Q: The target is a beta-propeller fold lactonase family protein from the Terrabacteria group.

Target sequence: GQLSDLELVAQEPNPTYLAFSKAGFLYSVGAEQGLGGIASFSPDHQLINHVVEEGAPLCYVSVDEARGLVYGANYHKGQVLSYRIHEDGHLTFVDQATHQGSGPHENQASPHVHYADLTPDKLLITCDLGTDQVVVYQVDDLGKLTKTKT

Starting minibinder: QELDFELELEEIEEDDDDVEEGWVRINGYRVRGKRLKGDPHMFLNFAEDQPDAPEYLRNLILRARVN

A: All structures and binding changes here are computed predictions, not experimental observations.

Q: Categorise the binder mutant Arg32Asp/Arg63Trp. Arg32 hydrogen-bonds to target Thr16's backbone. Arg63 pairs backbones and forms a salt bridge with target Glu7, also touching Val9 and His45.

A: Strongly affinity-reducing in the model, so the start remains the incumbent. No reliable bound structure emerges. Losing the salt bridge may matter, but the swaps cannot be separated.

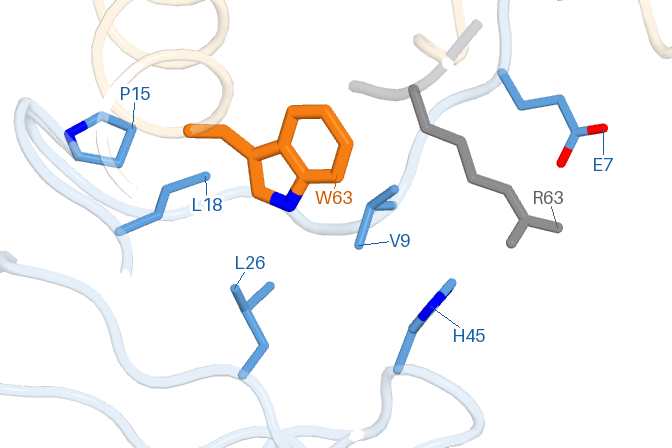
Arg63Trp overlaid on the earlier pose near target Glu7, Val9 and His45, with the old side chain gray, the new orange and target residues blue. Dashes in these pictures mark polar contacts in a single prediction; the discussion ignores those that don't recur across predictions.

Q: Is Arg58Ser harmful or helpful? This helix arginine only grazes target Glu12, Asn14 and Pro15.

A: Neither; it is predicted to be roughly neutral. Serine still brushes the last two, suggesting the long side chain adds little.

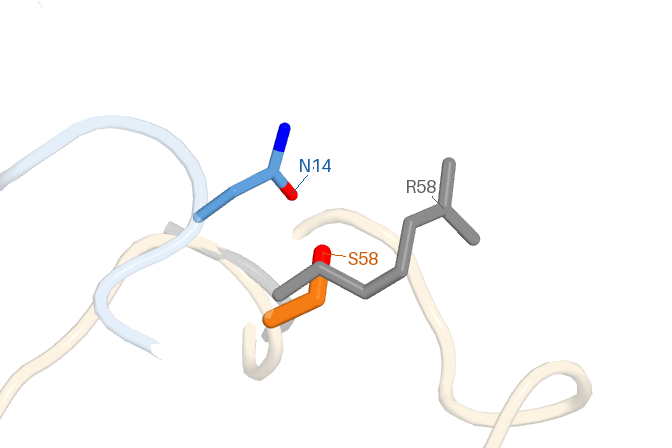
Arg58Ser beside target Asn14.

Q: Consider Phe43Tyr/Asp49Gly. Phe43 rests against target Val9, Phe20 and His45, while loop residue Asp49 has no lasting contact. Does binding rise, fall or hold?

A: Predicted binding rises, making this the incumbent. Tyrosine keeps the ring's contacts and adds a hydrogen bond to target His45, although binder Arg32 and Lys34 lose hydrogen bonds. The hydroxyl plausibly helps, but Gly49, still out of contact, may contribute.

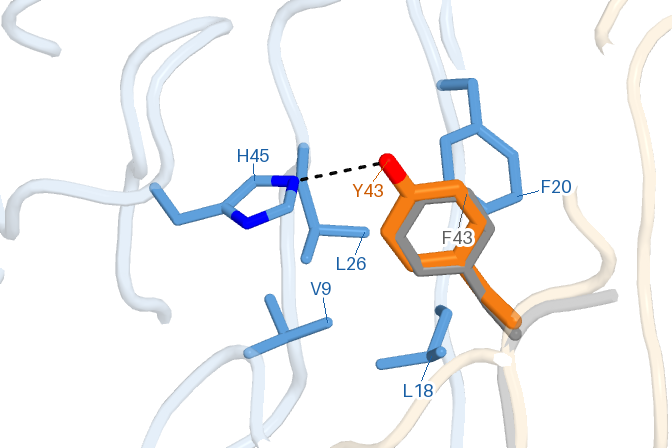
Phe43Tyr among target Val9, Phe20 and His45.

Q: Categorise Val24Trp/Asn59His. Val24 touches target Leu3; Asn59 lies against target Pro13 and hydrogen-bonds to the backbone at Glu12 and Asn14.

A: Affinity-neutral by prediction, so neither swap is kept. Both new residues preserve those contacts, and the extra bulk brings no evident benefit.

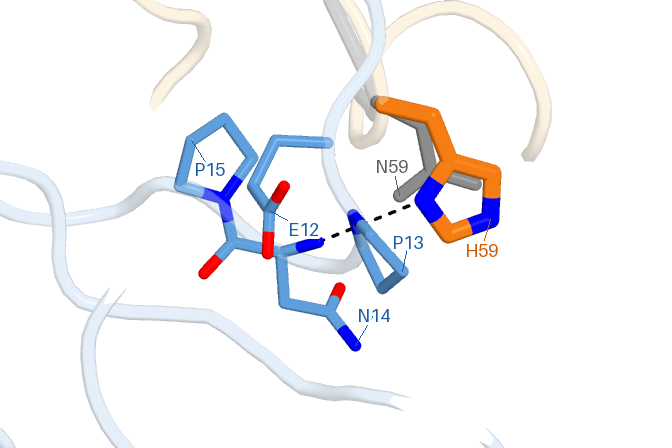
Asn59His along target Glu12, Pro13 and Asn14.

Q: Does Tyr43Glu harm or help? The tyrosine meets target Val9, Phe20 and His45.

A: It harms the modelled complex. Glutamate still hydrogen-bonds to target His45 and touches Phe20, but loses Val9. This largely nonpolar patch probably prefers a ring to a charge.

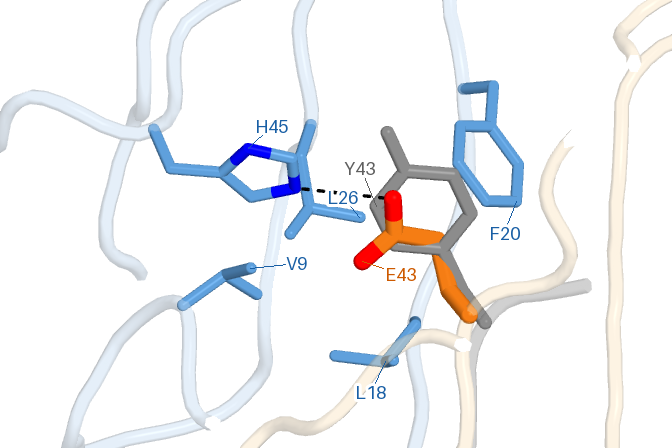
Tyr43Glu facing target Val9, Phe20 and His45.

Q: What does Tyr43Trp/Asn67Tyr do to binding? Tyr43 bonds to target His45, and the terminal Asn67 hydrogen-bonds to target Gln2 and Ser4.

A: It lowers predicted binding. Tryptophan reaches target Leu26 but abandons His45. Tyr67 keeps the backbone pairing with target Gln2 but merely leans on Ser4. Either lost hydrogen bond could be responsible.

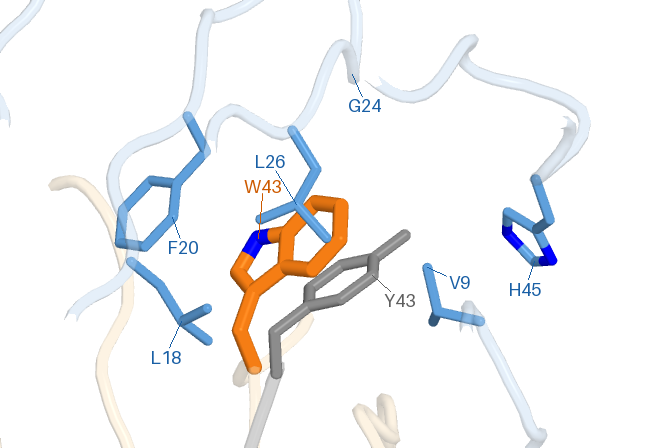
Tyr43Trp near target Phe20, Leu26 and His45.

Q: Categorise Ile61Phe/Arg63Trp. Ile61, in the binder's last strand, pairs with target Val9 and Ala10 and nestles against Pro15, Leu18 and Leu26. Arg63 supplies the salt bridge.

A: Sharply affinity-reducing, as computed. Phenylalanine trades packing against target Val9 and Leu26 for Glu12, Ser28 and Phe41, perhaps being too bulky. Tryptophan hydrogen-bonds to target Glu7 but cannot pair charges. Both may cost something.

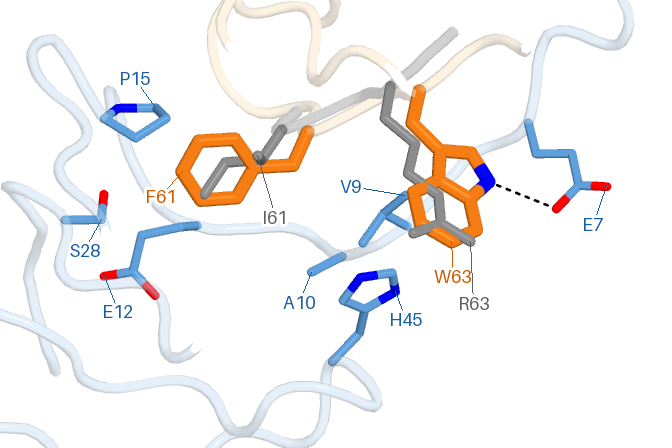
Ile61Phe/Arg63Trp by target Glu7, Val9, Ala10 and Pro15.

Q: Is Arg63Glu/Arg65Met helpful or harmful? Arg63 pairs with target Glu7, and Arg65 makes only a backbone link to target Ser4.

A: Very harmful in the prediction, which finds no trustworthy binding arrangement. Glu63 would probably repel target Glu7, though the methionine's share is unknown.

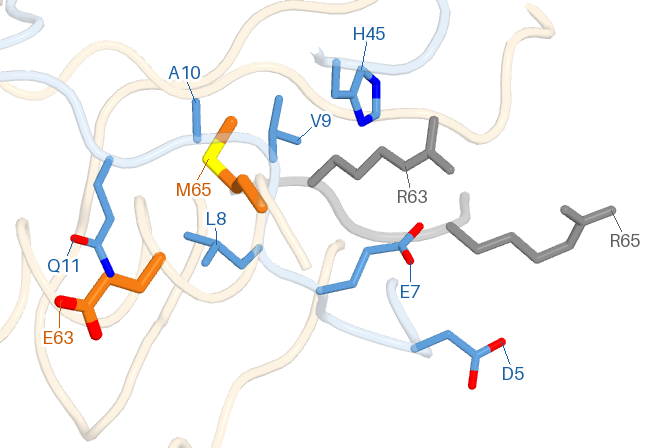
Arg63Glu/Arg65Met overlaid on the earlier pose, near target Asp5, Glu7 and His45.

Q: Consider Asn59His/Arg63Tyr, again changing the residues at target Pro13 and Glu7. Is binding raised, lowered or preserved?

A: Lowered, the model says. His59 keeps its contacts, while Tyr63 retains the packing and backbone pairing but no salt bridge. Since His59 was tolerated in another pair, suspicion falls on losing the arginine.

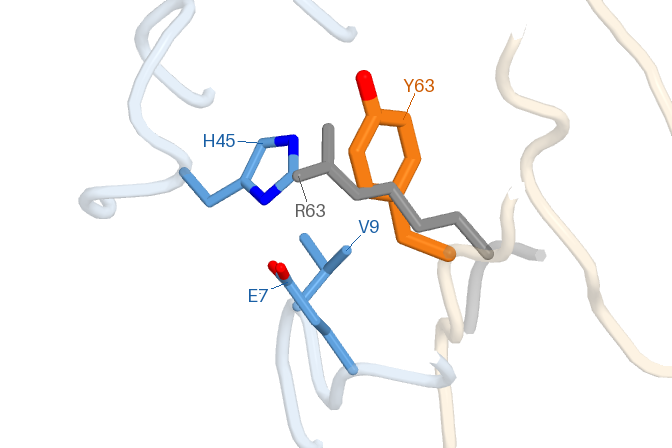
Arg63Tyr against target Glu7, Val9 and His45.

Q: Categorise Arg58Ile/Arg65Leu. Arg58 skims target Asn14 and Pro15; Arg65 pairs backbones with target Ser4.

A: Heavily affinity-reducing by prediction. Both sites change little, although binder Tyr43 stops packing against target His45, and binder Ala64 against target Leu3. The contacts hardly explain so large a drop. Arg65's charge may matter near target Asp5, but that is conjecture.

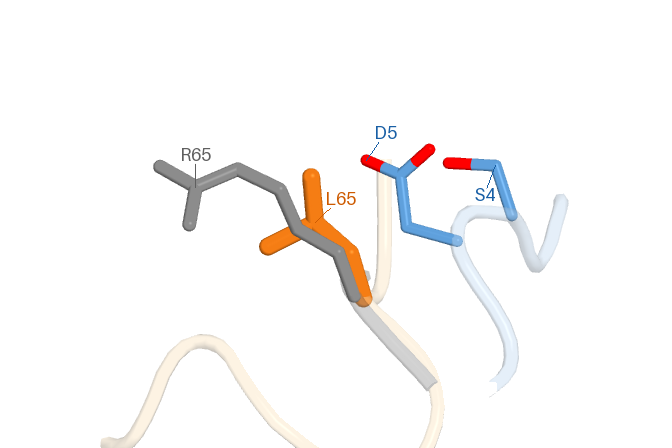
Arg65Leu beside target Ser4 and Asp5.

Q: Would Glu48Ser/Asn67His harm or help? Loop residue Glu48 touches target Thr16, and Asn67 bonds to target Gln2 and Ser4.

A: Neither, computationally, and the incumbent stands. Serine still meets target Thr16, while histidine keeps the Gln2 backbone pairing and the Ser4 hydrogen bond. These polar replacements seem to do similar jobs.

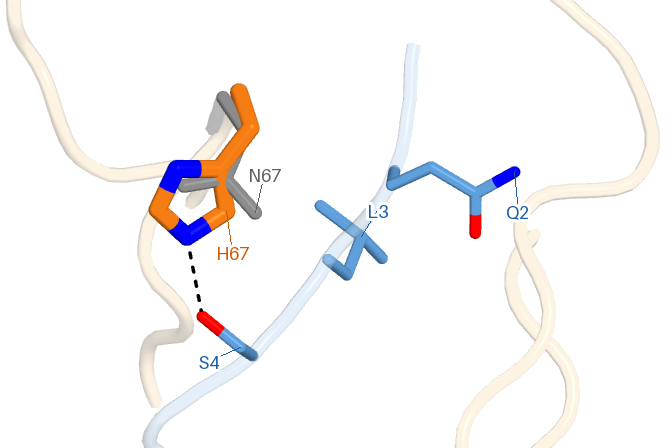
Asn67His alongside target Gln2, Leu3 and Ser4.

Q: How does Glu2Lys affect binding? This glutamate, in the binder's opening loop, has no persistent target contact.

A: It raises predicted binding and becomes the incumbent. Lysine only brushes target Asp5, Leu6 and Glu7. With no steady salt bridge, the likely reason is that attraction replaces repulsion near this acidic stretch.

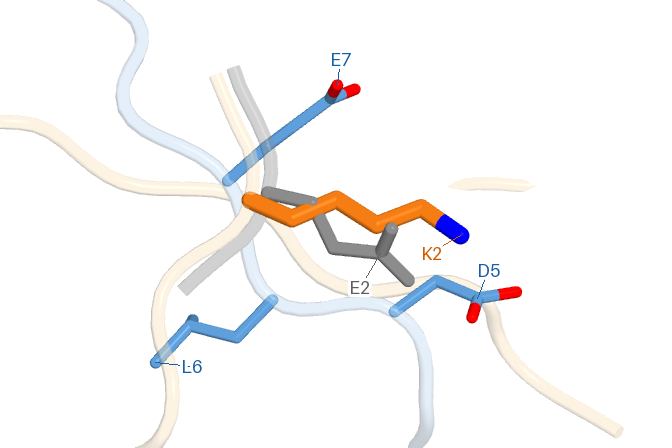
Glu2Lys near target Asp5, Leu6 and Glu7.

Q: Categorise Leu60Gln. The leucine, in the last strand, lies against target Leu8 and Gln11.

A: Affinity-reducing in the model. Glutamine touches both, but binder Gln1 and Leu3 lose their backbone bonds to target Leu8 and Leu6, respectively. A nonpolar side chain here may help seat the binder's N-terminus.

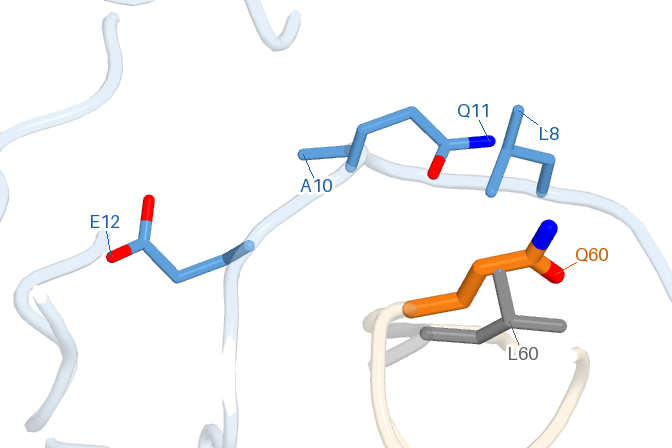
Leu60Gln next to target Leu8 and Gln11.

Q: Is Val31Ala/Leu36Arg harmful or helpful? Both sit in the third strand, where Val31 makes no regular target contact and Leu36 touches target Phe20.

A: Helpful, by prediction, and this is now the incumbent. Ala31 stays clear, while Arg36 still meets target Phe20. Arginine can interact favorably with aromatic rings, but the contacts reveal neither the cause nor which swap matters.

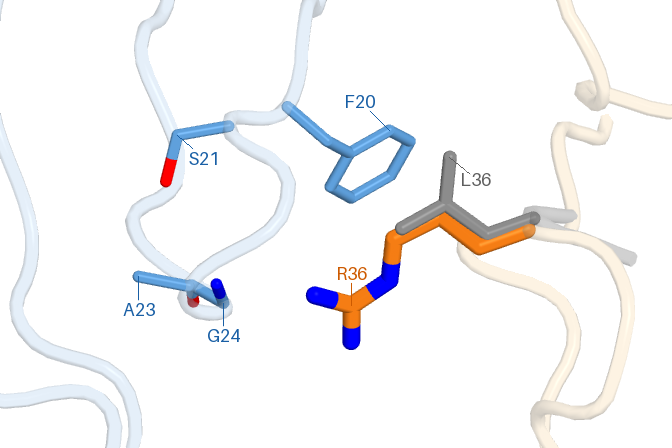
Leu36Arg beside target Phe20 and Ser21.

Q: Consider Val66Tyr, near the last strand's end, where valine contacts target Leu3. Does binding rise, fall or hold?

A: Modelled binding falls. Tyrosine also reaches target Gly1, but binder Asn45 loses its bond to target Thr16, and binder Asn59 its packing against target Pro13. The larger ring may shift the fit.

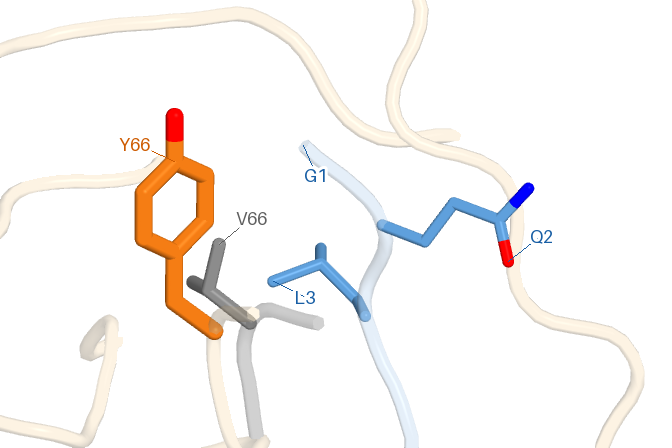
Val66Tyr by target Gly1 and Leu3.

Q: Categorise Lys2Asn/Leu7Lys. Lys2 grazes target Asp5 through Glu7, and Leu7, in the first strand, sits against target Leu3 and Leu6.

A: Severely affinity-reducing, as predicted by the model. Asn2 loses contact, and Lys7 puts a charge against those same leucines. Removing a useful charge and burying an awkward one could both hurt.

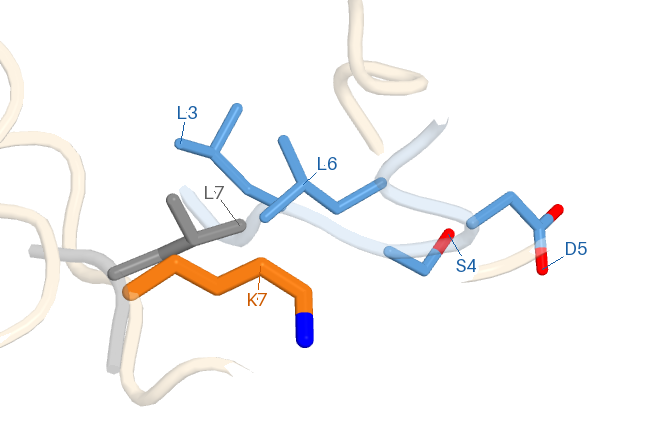
Leu7Lys against target Leu3 and Leu6.

Q: Does Leu7Ile/Glu48Gln harm or help? The old residues touch those target leucines and target Thr16, respectively.

A: Neither; predicted binding is about unchanged, and the incumbent stays. Isoleucine keeps both nonpolar contacts, probably sufficient here, while glutamine only skims target Thr16.

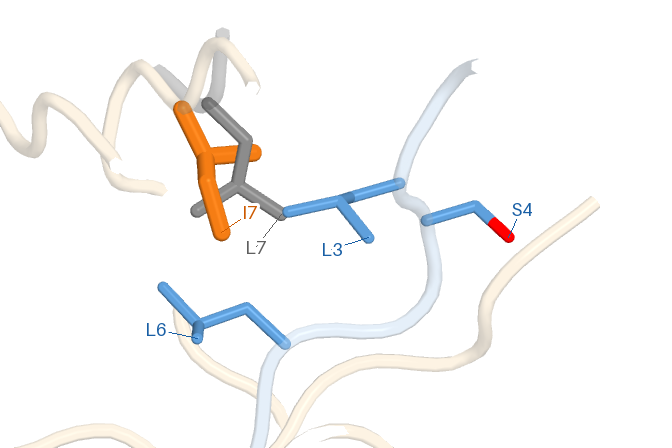
Leu7Ile beside target Leu3 and Leu6.

Q: Which design comes out best overall?

A: The one carrying Glu2Lys/Val31Ala/Leu36Arg/Phe43Tyr/Asp49Gly, predicted to bind far better than the start, with a confidently modelled interface.

Final sequence: QKLDFELELEEIEEDDDDVEEGWVRINGYRARGKRRKGDPHMYLNFAEGQPDAPEYLRNLILRARVN

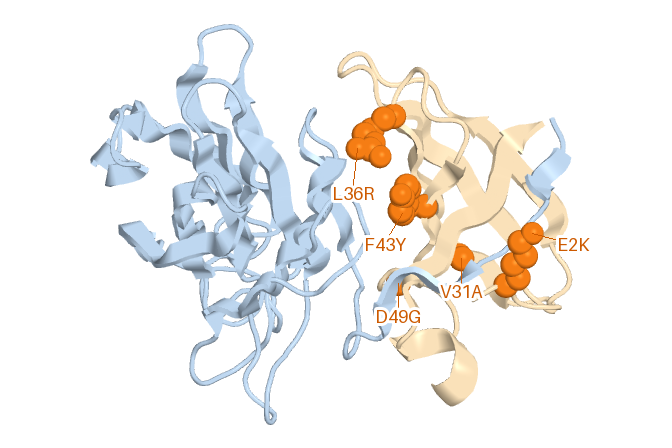
The final complex, with the target pale blue, the binder pale orange and changed side chains as orange spheres.

Q: What does this target want from a binder?

A: The predictions favor backbone pairing from binder positions 59 to 67 along the target's stretch from Gln2 to Glu12. That segment does best with nonpolar Leu60, moderately sized Ile61 and Val66, and Arg63 opposite target Glu7. Arg65 also seems worth keeping, although the swaps at 61, 63 and 65 never come alone.

Elsewhere, they favor tyrosine at binder position 43 against target Val9, Phe20 and His45, leucine or isoleucine at 7 against target Leu3 and Leu6, and lysine at 2 near the acidic stretch. Arg36 against target Phe20 is favored together with Ala31. Binder positions 48, 58, 59 and 67 appear to tolerate some polar replacements.

The predictions argue against charges on the nonpolar patches, bulky rings at 61 or 66, and giving up the salt bridge to target Glu7.